The target is a bacterial DUF2283 domain-containing protein, or possibly one domain of it. The site spans several strands and neighbouring loops, mixing polar and charged side chains with a few hydrophobic ones. All structures and outcomes here were computed, and none was tested experimentally.

Target sequence: MRLSYHADTDSLYIHLVERPGTEAQEVAPGIVVDFDDSGKPVGIDIDHAQSVLDLTTLEAESLPLKVSTA

Starting nanobody: QVKLEESGGGLVQAGGSLRLSCAASERTPEIRTMAWFRQAPGAEREFVAVISWYEDSTYYADSVKGRFTISRDNAKVTVYLQMNNLKREDTAVYFCAVGIRHGLSYKEKNFAYWGQGTQVTVSS

A model of the two together, with the target as the first chain:
Amino acid sequence: MRLSYHADTDSLYIHLVERPGTEAQEVAPGIVVDFDDSGKPVGIDIDHAQSVLDLTTLEAESLPLKVSTA
Amino acid sequence: QVKLEESGGGLVQAGGSLRLSCAASERTPEIRTMAWFRQAPGAEREFVAVISWYEDSTYYADSVKGRFTISRDNAKVTVYLQMNNLKREDTAVYFCAVGIRHGLSYKEKNFAYWGQGTQVTVSS
């Protein structure tokens, strides 16, 4: 999962998987979910990110991460 | 409103190369992806390639992978399509398009602004 903040647009894009989408659905004002052809979510686009999110911190707990090479 | 102007089309022999350009009329935050589509006579318009404006991400149709390269120059507000090893099946009008959302897509409906198209003709 990859988070990309785009300052020029004040938007946060969350890449759930690294695949393109074919359908989009606005699930709330300024929050759009992208889906692939199978109906699986691939990304989330959050507009006005600084006004709706706390971007000064990021905490993740209990993620099933694999050890990667350094 | 974003206006798009394609250039670089023309007549080329099979096996040859062309480079298409698409310049946007203004720098705007609305530009989040840019793409190339094409339409052969009597066919539906089909996806060719898409590039993210703010990330290092691209996606290609299977029919052009390894032969075509999409690239961008953010300072010139321009996207390019380098087309190598051209085939007769690549003959089409090529359209530039702008997506206003950051996610890559290959569906026409996810693109808000379109150019007028430039003709590419591949001869034997």

Numbering is sequential along each chain, not an antibody scheme. The nanobody bound in the model mainly through CDR2 and CDR3. The best design so far, initially this one, served as each variant's template.

## Variant 1: Y54F and R101N

Binder Tyr54 lay against target His6 and Asp8, while binder Arg101 touched Val32 and formed a salt bridge with Asp34. The ranking hardly moved, so the template stayed. Phe54 kept both contacts and added target Thr9, and Asn101 retained only Val32. Neither the hydroxyl nor the bridge seemed essential here.

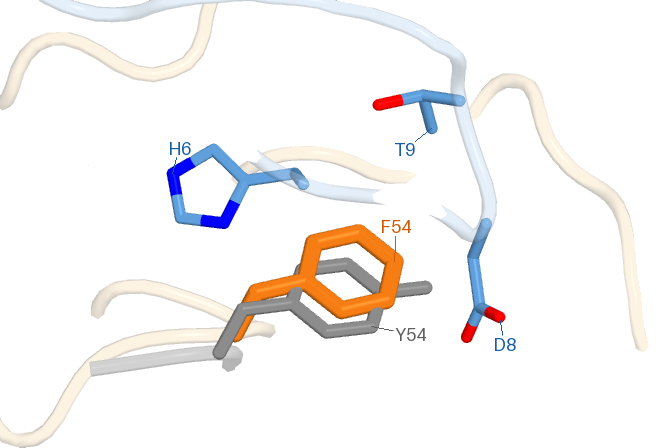
Y54F beside target His6, Asp8 and Thr9, with the old side chain gray, the new one orange and target residues blue. The close-ups each come from a single predicted structure, whose polar contacts are dashed; the text follows the consensus of the predictions, so the two can differ.

## Variant 2: S57A and N110E

Binder Ser57 grazed target Arg2, and binder Asn110 hydrogen-bonded to the Thr22 backbone. The pair was predicted to be harmless but was not kept. Ala57 had no consistent contact, and Glu110 sat near the target's like-charged Glu23. The contacts do not explain why this cost so little.

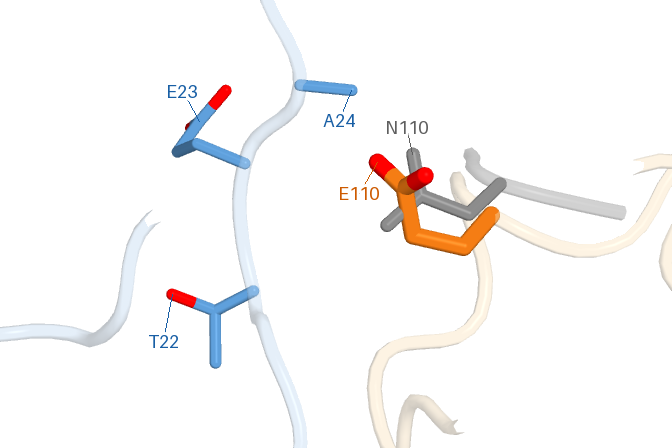
N110E with target Thr22, Glu23 and Ala24.

## Variant 3: Y59D and L104G

Binder Tyr59 rested on target Pro20, and binder Leu104 shared a backbone hydrogen bond with Gly21. This variant ranked lower, with no reliable binding pose. Aspartate probably covers proline poorly, and glycine may have loosened CDR3.

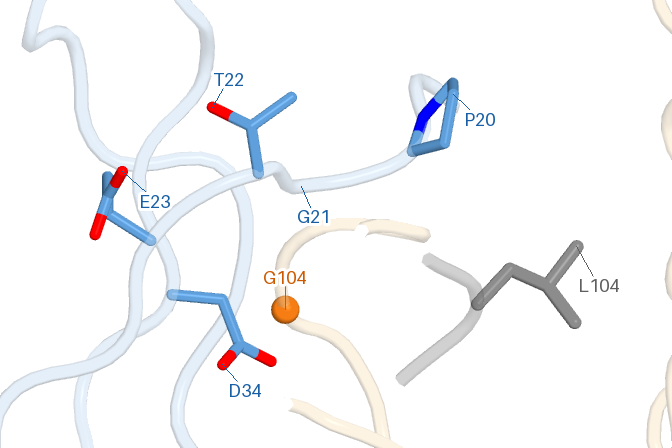
L104G laid onto the template's pose, near target Gly21 and Thr22.

## Variant 4: R101P and S105D

Binder Arg101 met target Val32 and Asp34, while binder Ser105 hydrogen-bonded to the Gly21 backbone. These swaps were expected to hurt, and the binder's placement became uncertain. Proline may have distorted the loop, or aspartate may have been repelled by nearby target acids.

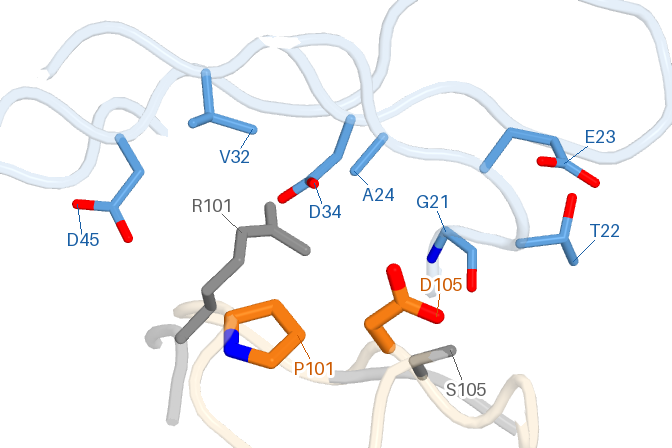
R101P and S105D laid onto the template's pose, near target Gly21, Val32 and Asp34.

## Variant 5: Y54L and Y59G

The binder's Tyr54 covered target His6 and Asp8, and its Tyr59 covered Pro20. The result was a predicted loss, without a dependable pose. Removing both rings plausibly cost too much packing, though their shares cannot be separated.

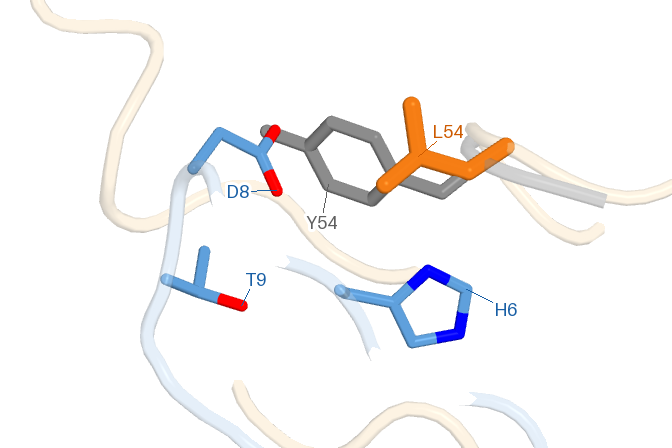
Y54L with target His6, Asp8 and Thr9.

## Variant 6: Y59H and K107P

Binder Tyr59 and Lys107 leaned on target Pro20 and Thr22, respectively. Predicted affinity was about the same, and the template stayed. His59 still covered Pro20, suggesting that another ring can serve. Pro107 touched target Thr22 and Glu23, and new contacts from binder Ser105 and Tyr106 perhaps offset a lost Asn110 hydrogen bond.

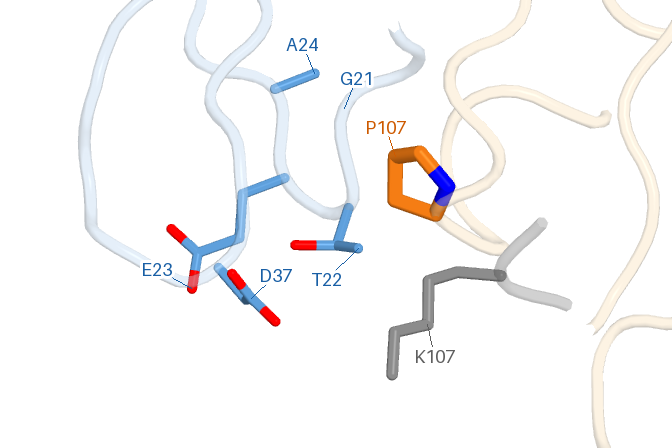
K107P with target Thr22 and Glu23.

## Variant 7: H102E and Y106G

Binder His102 hydrogen-bonded to target His6, Thr9 and Ser11 and pressed against Tyr13. Binder Tyr106 covered target Pro20 and Thr22 and hydrogen-bonded to Asp37. The pair was predicted to be harmful, and no convincing pose emerged. Glutamate may have been unwelcome near target Asp45, while glycine removed a broad packing surface.

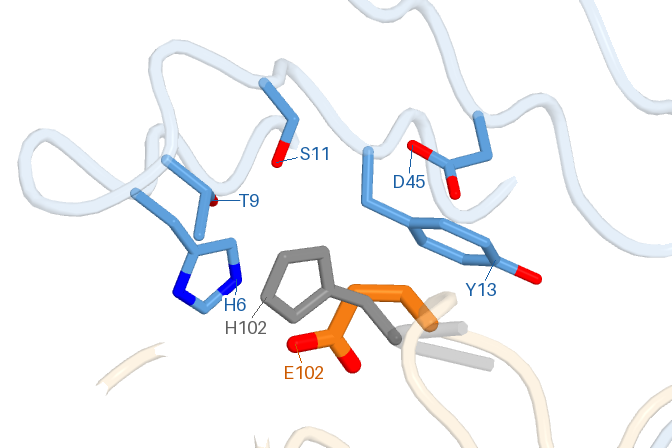
H102E with target His6, Ser11, Tyr13 and Asp45.

## Variant 8: R101Y and H102N

Binder Arg101 contacted target Val32 and Asp34, and binder His102 sat among His6, Thr9, Ser11 and Tyr13. This variant ranked higher and became the template.

Tyr101 kept Val32 but lost the salt bridge. Asn102 stayed against target His6 and Tyr13, and hydrogen-bonded to Ser11 and, through both side chain and backbone, to Asp45. Binder Ser105 and Asn110 also gained contacts around target Glu23. A compact amide that both donates and accepts hydrogen bonds may suit this polar pocket, although neither swap was tried alone.

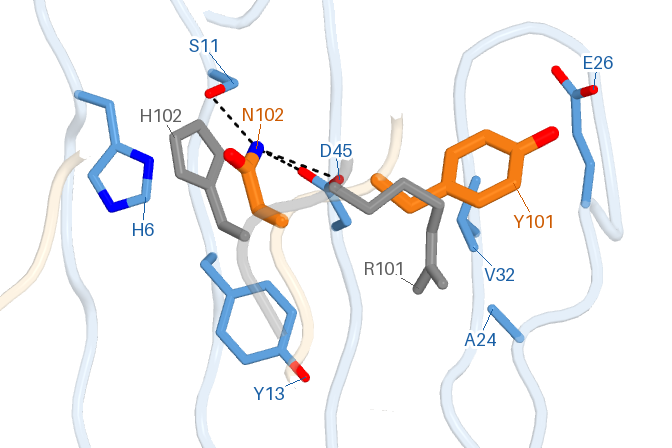
R101Y and H102N with target His6, Ser11, Tyr13, Val32 and Asp45.

## Variant 9: N102Y and Y106S

Binder Asn102 bonded to target Ser11 and Asp45, while binder Tyr106 now lay along Pro20, Gly21 and Thr22. Predicted affinity was lower, and the pose was unresolved. Tyrosine may have crowded the pocket, and serine was probably too small to cover the target loop.

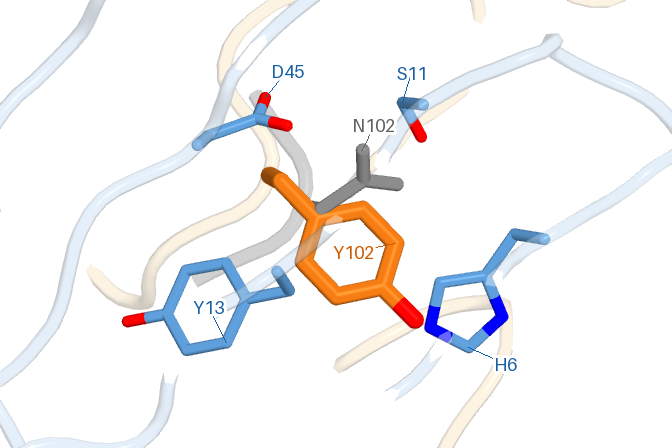
N102Y with target His6, Ser11, Tyr13 and Asp45.

## Variant 10: Y101L and Y106A

Binder Tyr101 touched target Val32, and binder Tyr106 covered Pro20 through Thr22. The variant ranked lower and lacked a trustworthy pose. Since position 101 had accepted quite different side chains, shrinking 106 again was the likelier cause.

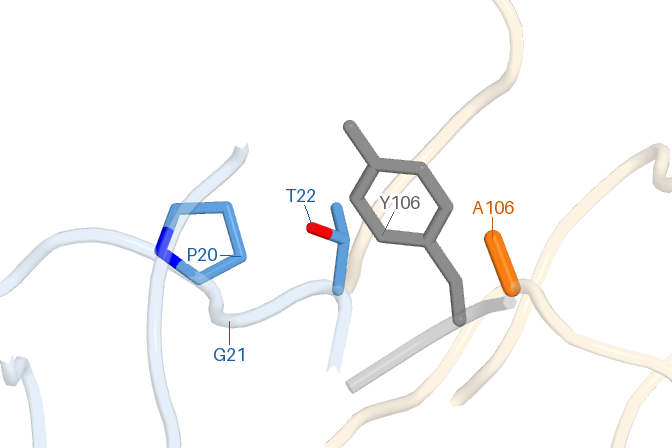
Y106A with target Pro20, Gly21 and Thr22.

## Variant 11: E55T and L104R

Binder Glu55 formed a salt bridge with target Arg2 and hydrogen bonds with Ser4, His6 and His15. Binder Leu104 only brushed Pro20 and Gly21. A large predicted loss followed, with no settled pose. Threonine is short and uncharged, so it probably could not sustain glutamate's network.

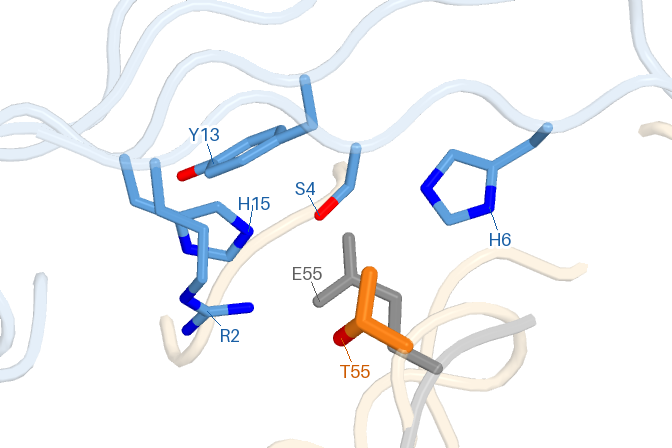
E55T with target Arg2, Ser4, His6 and His15.

## Variant 12: E55T and N110M

Binder Glu55 held that same network, while binder Asn110 bonded to the target backbone at Thr22 and Ala24 and touched Glu23. This pair was expected to hurt, and the pose was again uncertain. Two losses sharing E55T pointed toward the glutamate, though methionine also lacks asparagine's hydrogen-bonding amide.

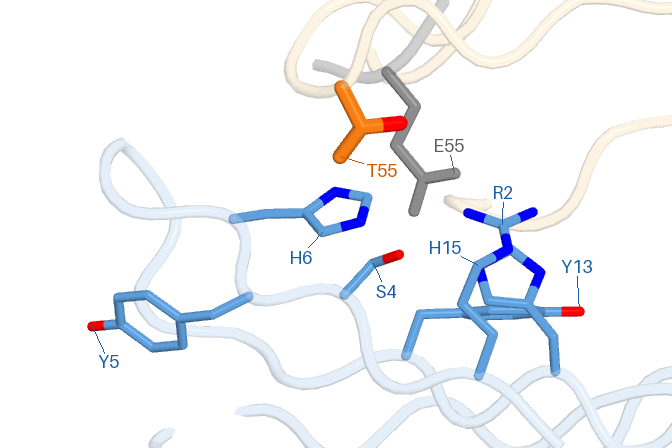
E55T with target Arg2, Ser4, Tyr5, His6 and His15.

## Variant 13: Y106W and K107N

Binder Tyr106 lay along target Pro20 through Thr22. Binder Lys107 shared a backbone hydrogen bond with Thr22 and a salt bridge with Glu23. The swaps were predicted to be helpful, and both entered the template.

Trp106 packed against target Thr22 and hydrogen-bonded to the Gly21 backbone. Asn107 kept the backbone bond and replaced the bridge with a hydrogen bond to Glu23. A large aromatic at 106 fitted the earlier losses with small residues, but either swap could have contributed.

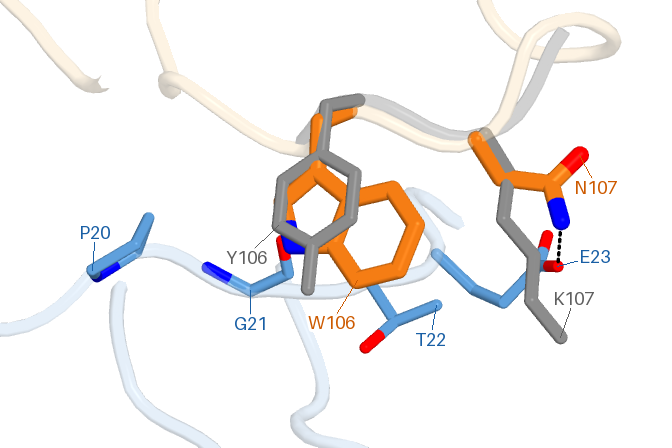
Y106W and K107N with target Pro20, Gly21, Thr22 and Glu23.

## Variant 14: Y54F and Y101R

Binder Tyr54 touched target His6, Asp8 and Thr9, and binder Tyr101 touched Val32. Predicted affinity came out lower. Both replacements kept those contacts, which leaves the drop unexplained. Arg101 did not regain its bridge to target Asp34.

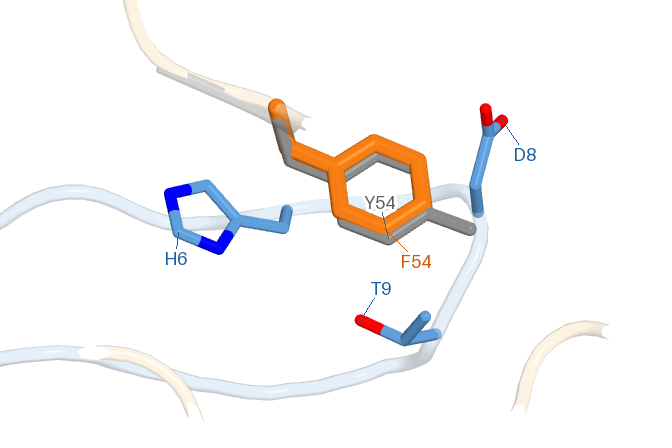
Y54F with target His6, Asp8 and Thr9.

## Variant 15: Y101R and G103A

Binder Tyr101 rested on target Val32, while binder Gly103 skimmed Tyr13 and Asp34. This was a large predicted gain, and the variant became the template.

Arg101 now packed against target Ala24 and Val32 and bridged to Asp34, which Ala103 also touched. Binder Ser57 gained a hydrogen bond to target Arg2, and binder Leu104 regained its Gly21 bond. Binder Asn102 lost its Ser11 bond and its backbone bond to Asp45, and binder Arg32 lost a bridge to target Asp47. Alanine may have stiffened CDR3 and positioned the arginine, but G103A was never isolated.

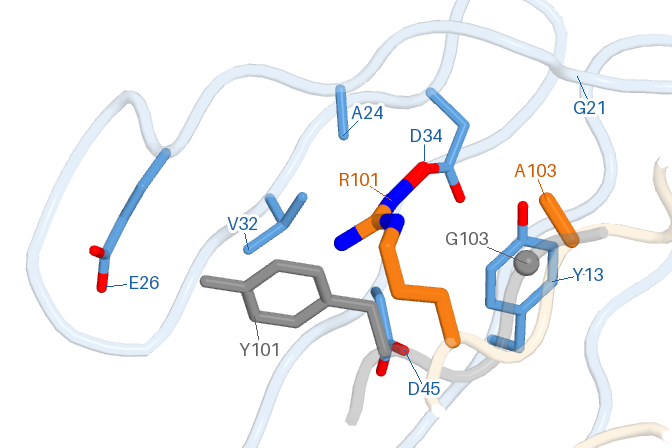
Y101R and G103A with target Tyr13, Ala24, Val32 and Asp34.

## Variant 16: P29S and S57W

Binder Pro29 grazed target Thr9, and binder Ser57 hydrogen-bonded to Arg2. The ranking was essentially unchanged, so neither swap was kept. Ser29 made no lasting contact. Trp57 gave up the Arg2 bond and packed against target His15 as binder Glu55 lost its packing there, perhaps an even trade.

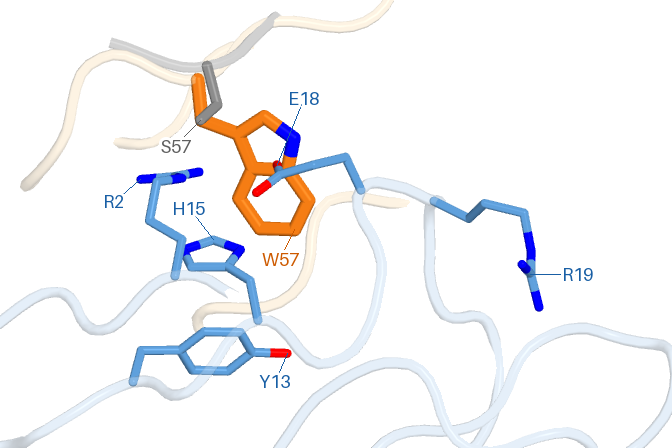
S57W with target Arg2 and His15.

## What the target wants

Variant 15 was the overall best, carrying H102N, G103A, Y106W and K107N, with Arg101 restored. It ranked far higher than the start, and its predicted interface was moderately confident.

Final nanobody: QVKLEESGGGLVQAGGSLRLSCAASERTPEIRTMAWFRQAPGAEREFVAVISWYEDSTYYADSVKGRFTISRDNAKVTVYLQMNNLKREDTAVYFCAVGIRNALSWNEKNFAYWGQGTQVTVSS

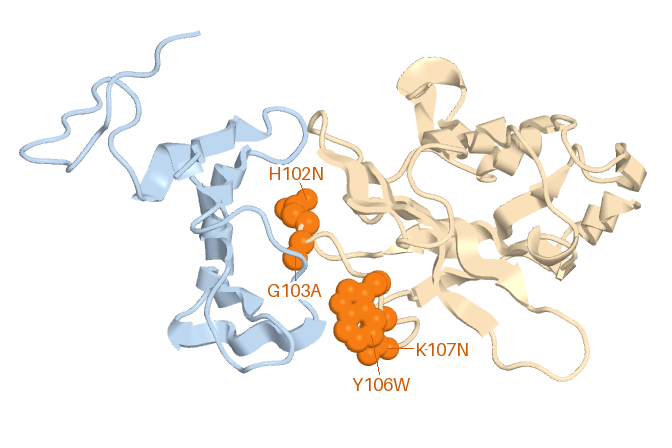
The final complex, with the target pale blue, the binder pale orange and side chains differing from the start as orange spheres.

In CDR2, the predictions favored glutamate at binder position 55, reaching target Arg2, Ser4, His6 and His15. They also favored rings at 54 and 59, over target His6 and Pro20.

In CDR3, they favored a compact, neutral hydrogen-bonding residue at 102, among target His6, Tyr13 and Asp45, and a large aromatic at 106, against Pro20 and Thr22. Arginine at 101 did best alongside alanine at 103, both meeting target Asp34. Binder positions 29, 57 and 107 looked more forgiving.

Though every swap came paired, the predictions argued against replacing Glu55 with threonine, shrinking 106, stripping the CDR2 rings, or putting glutamate or tyrosine at 102.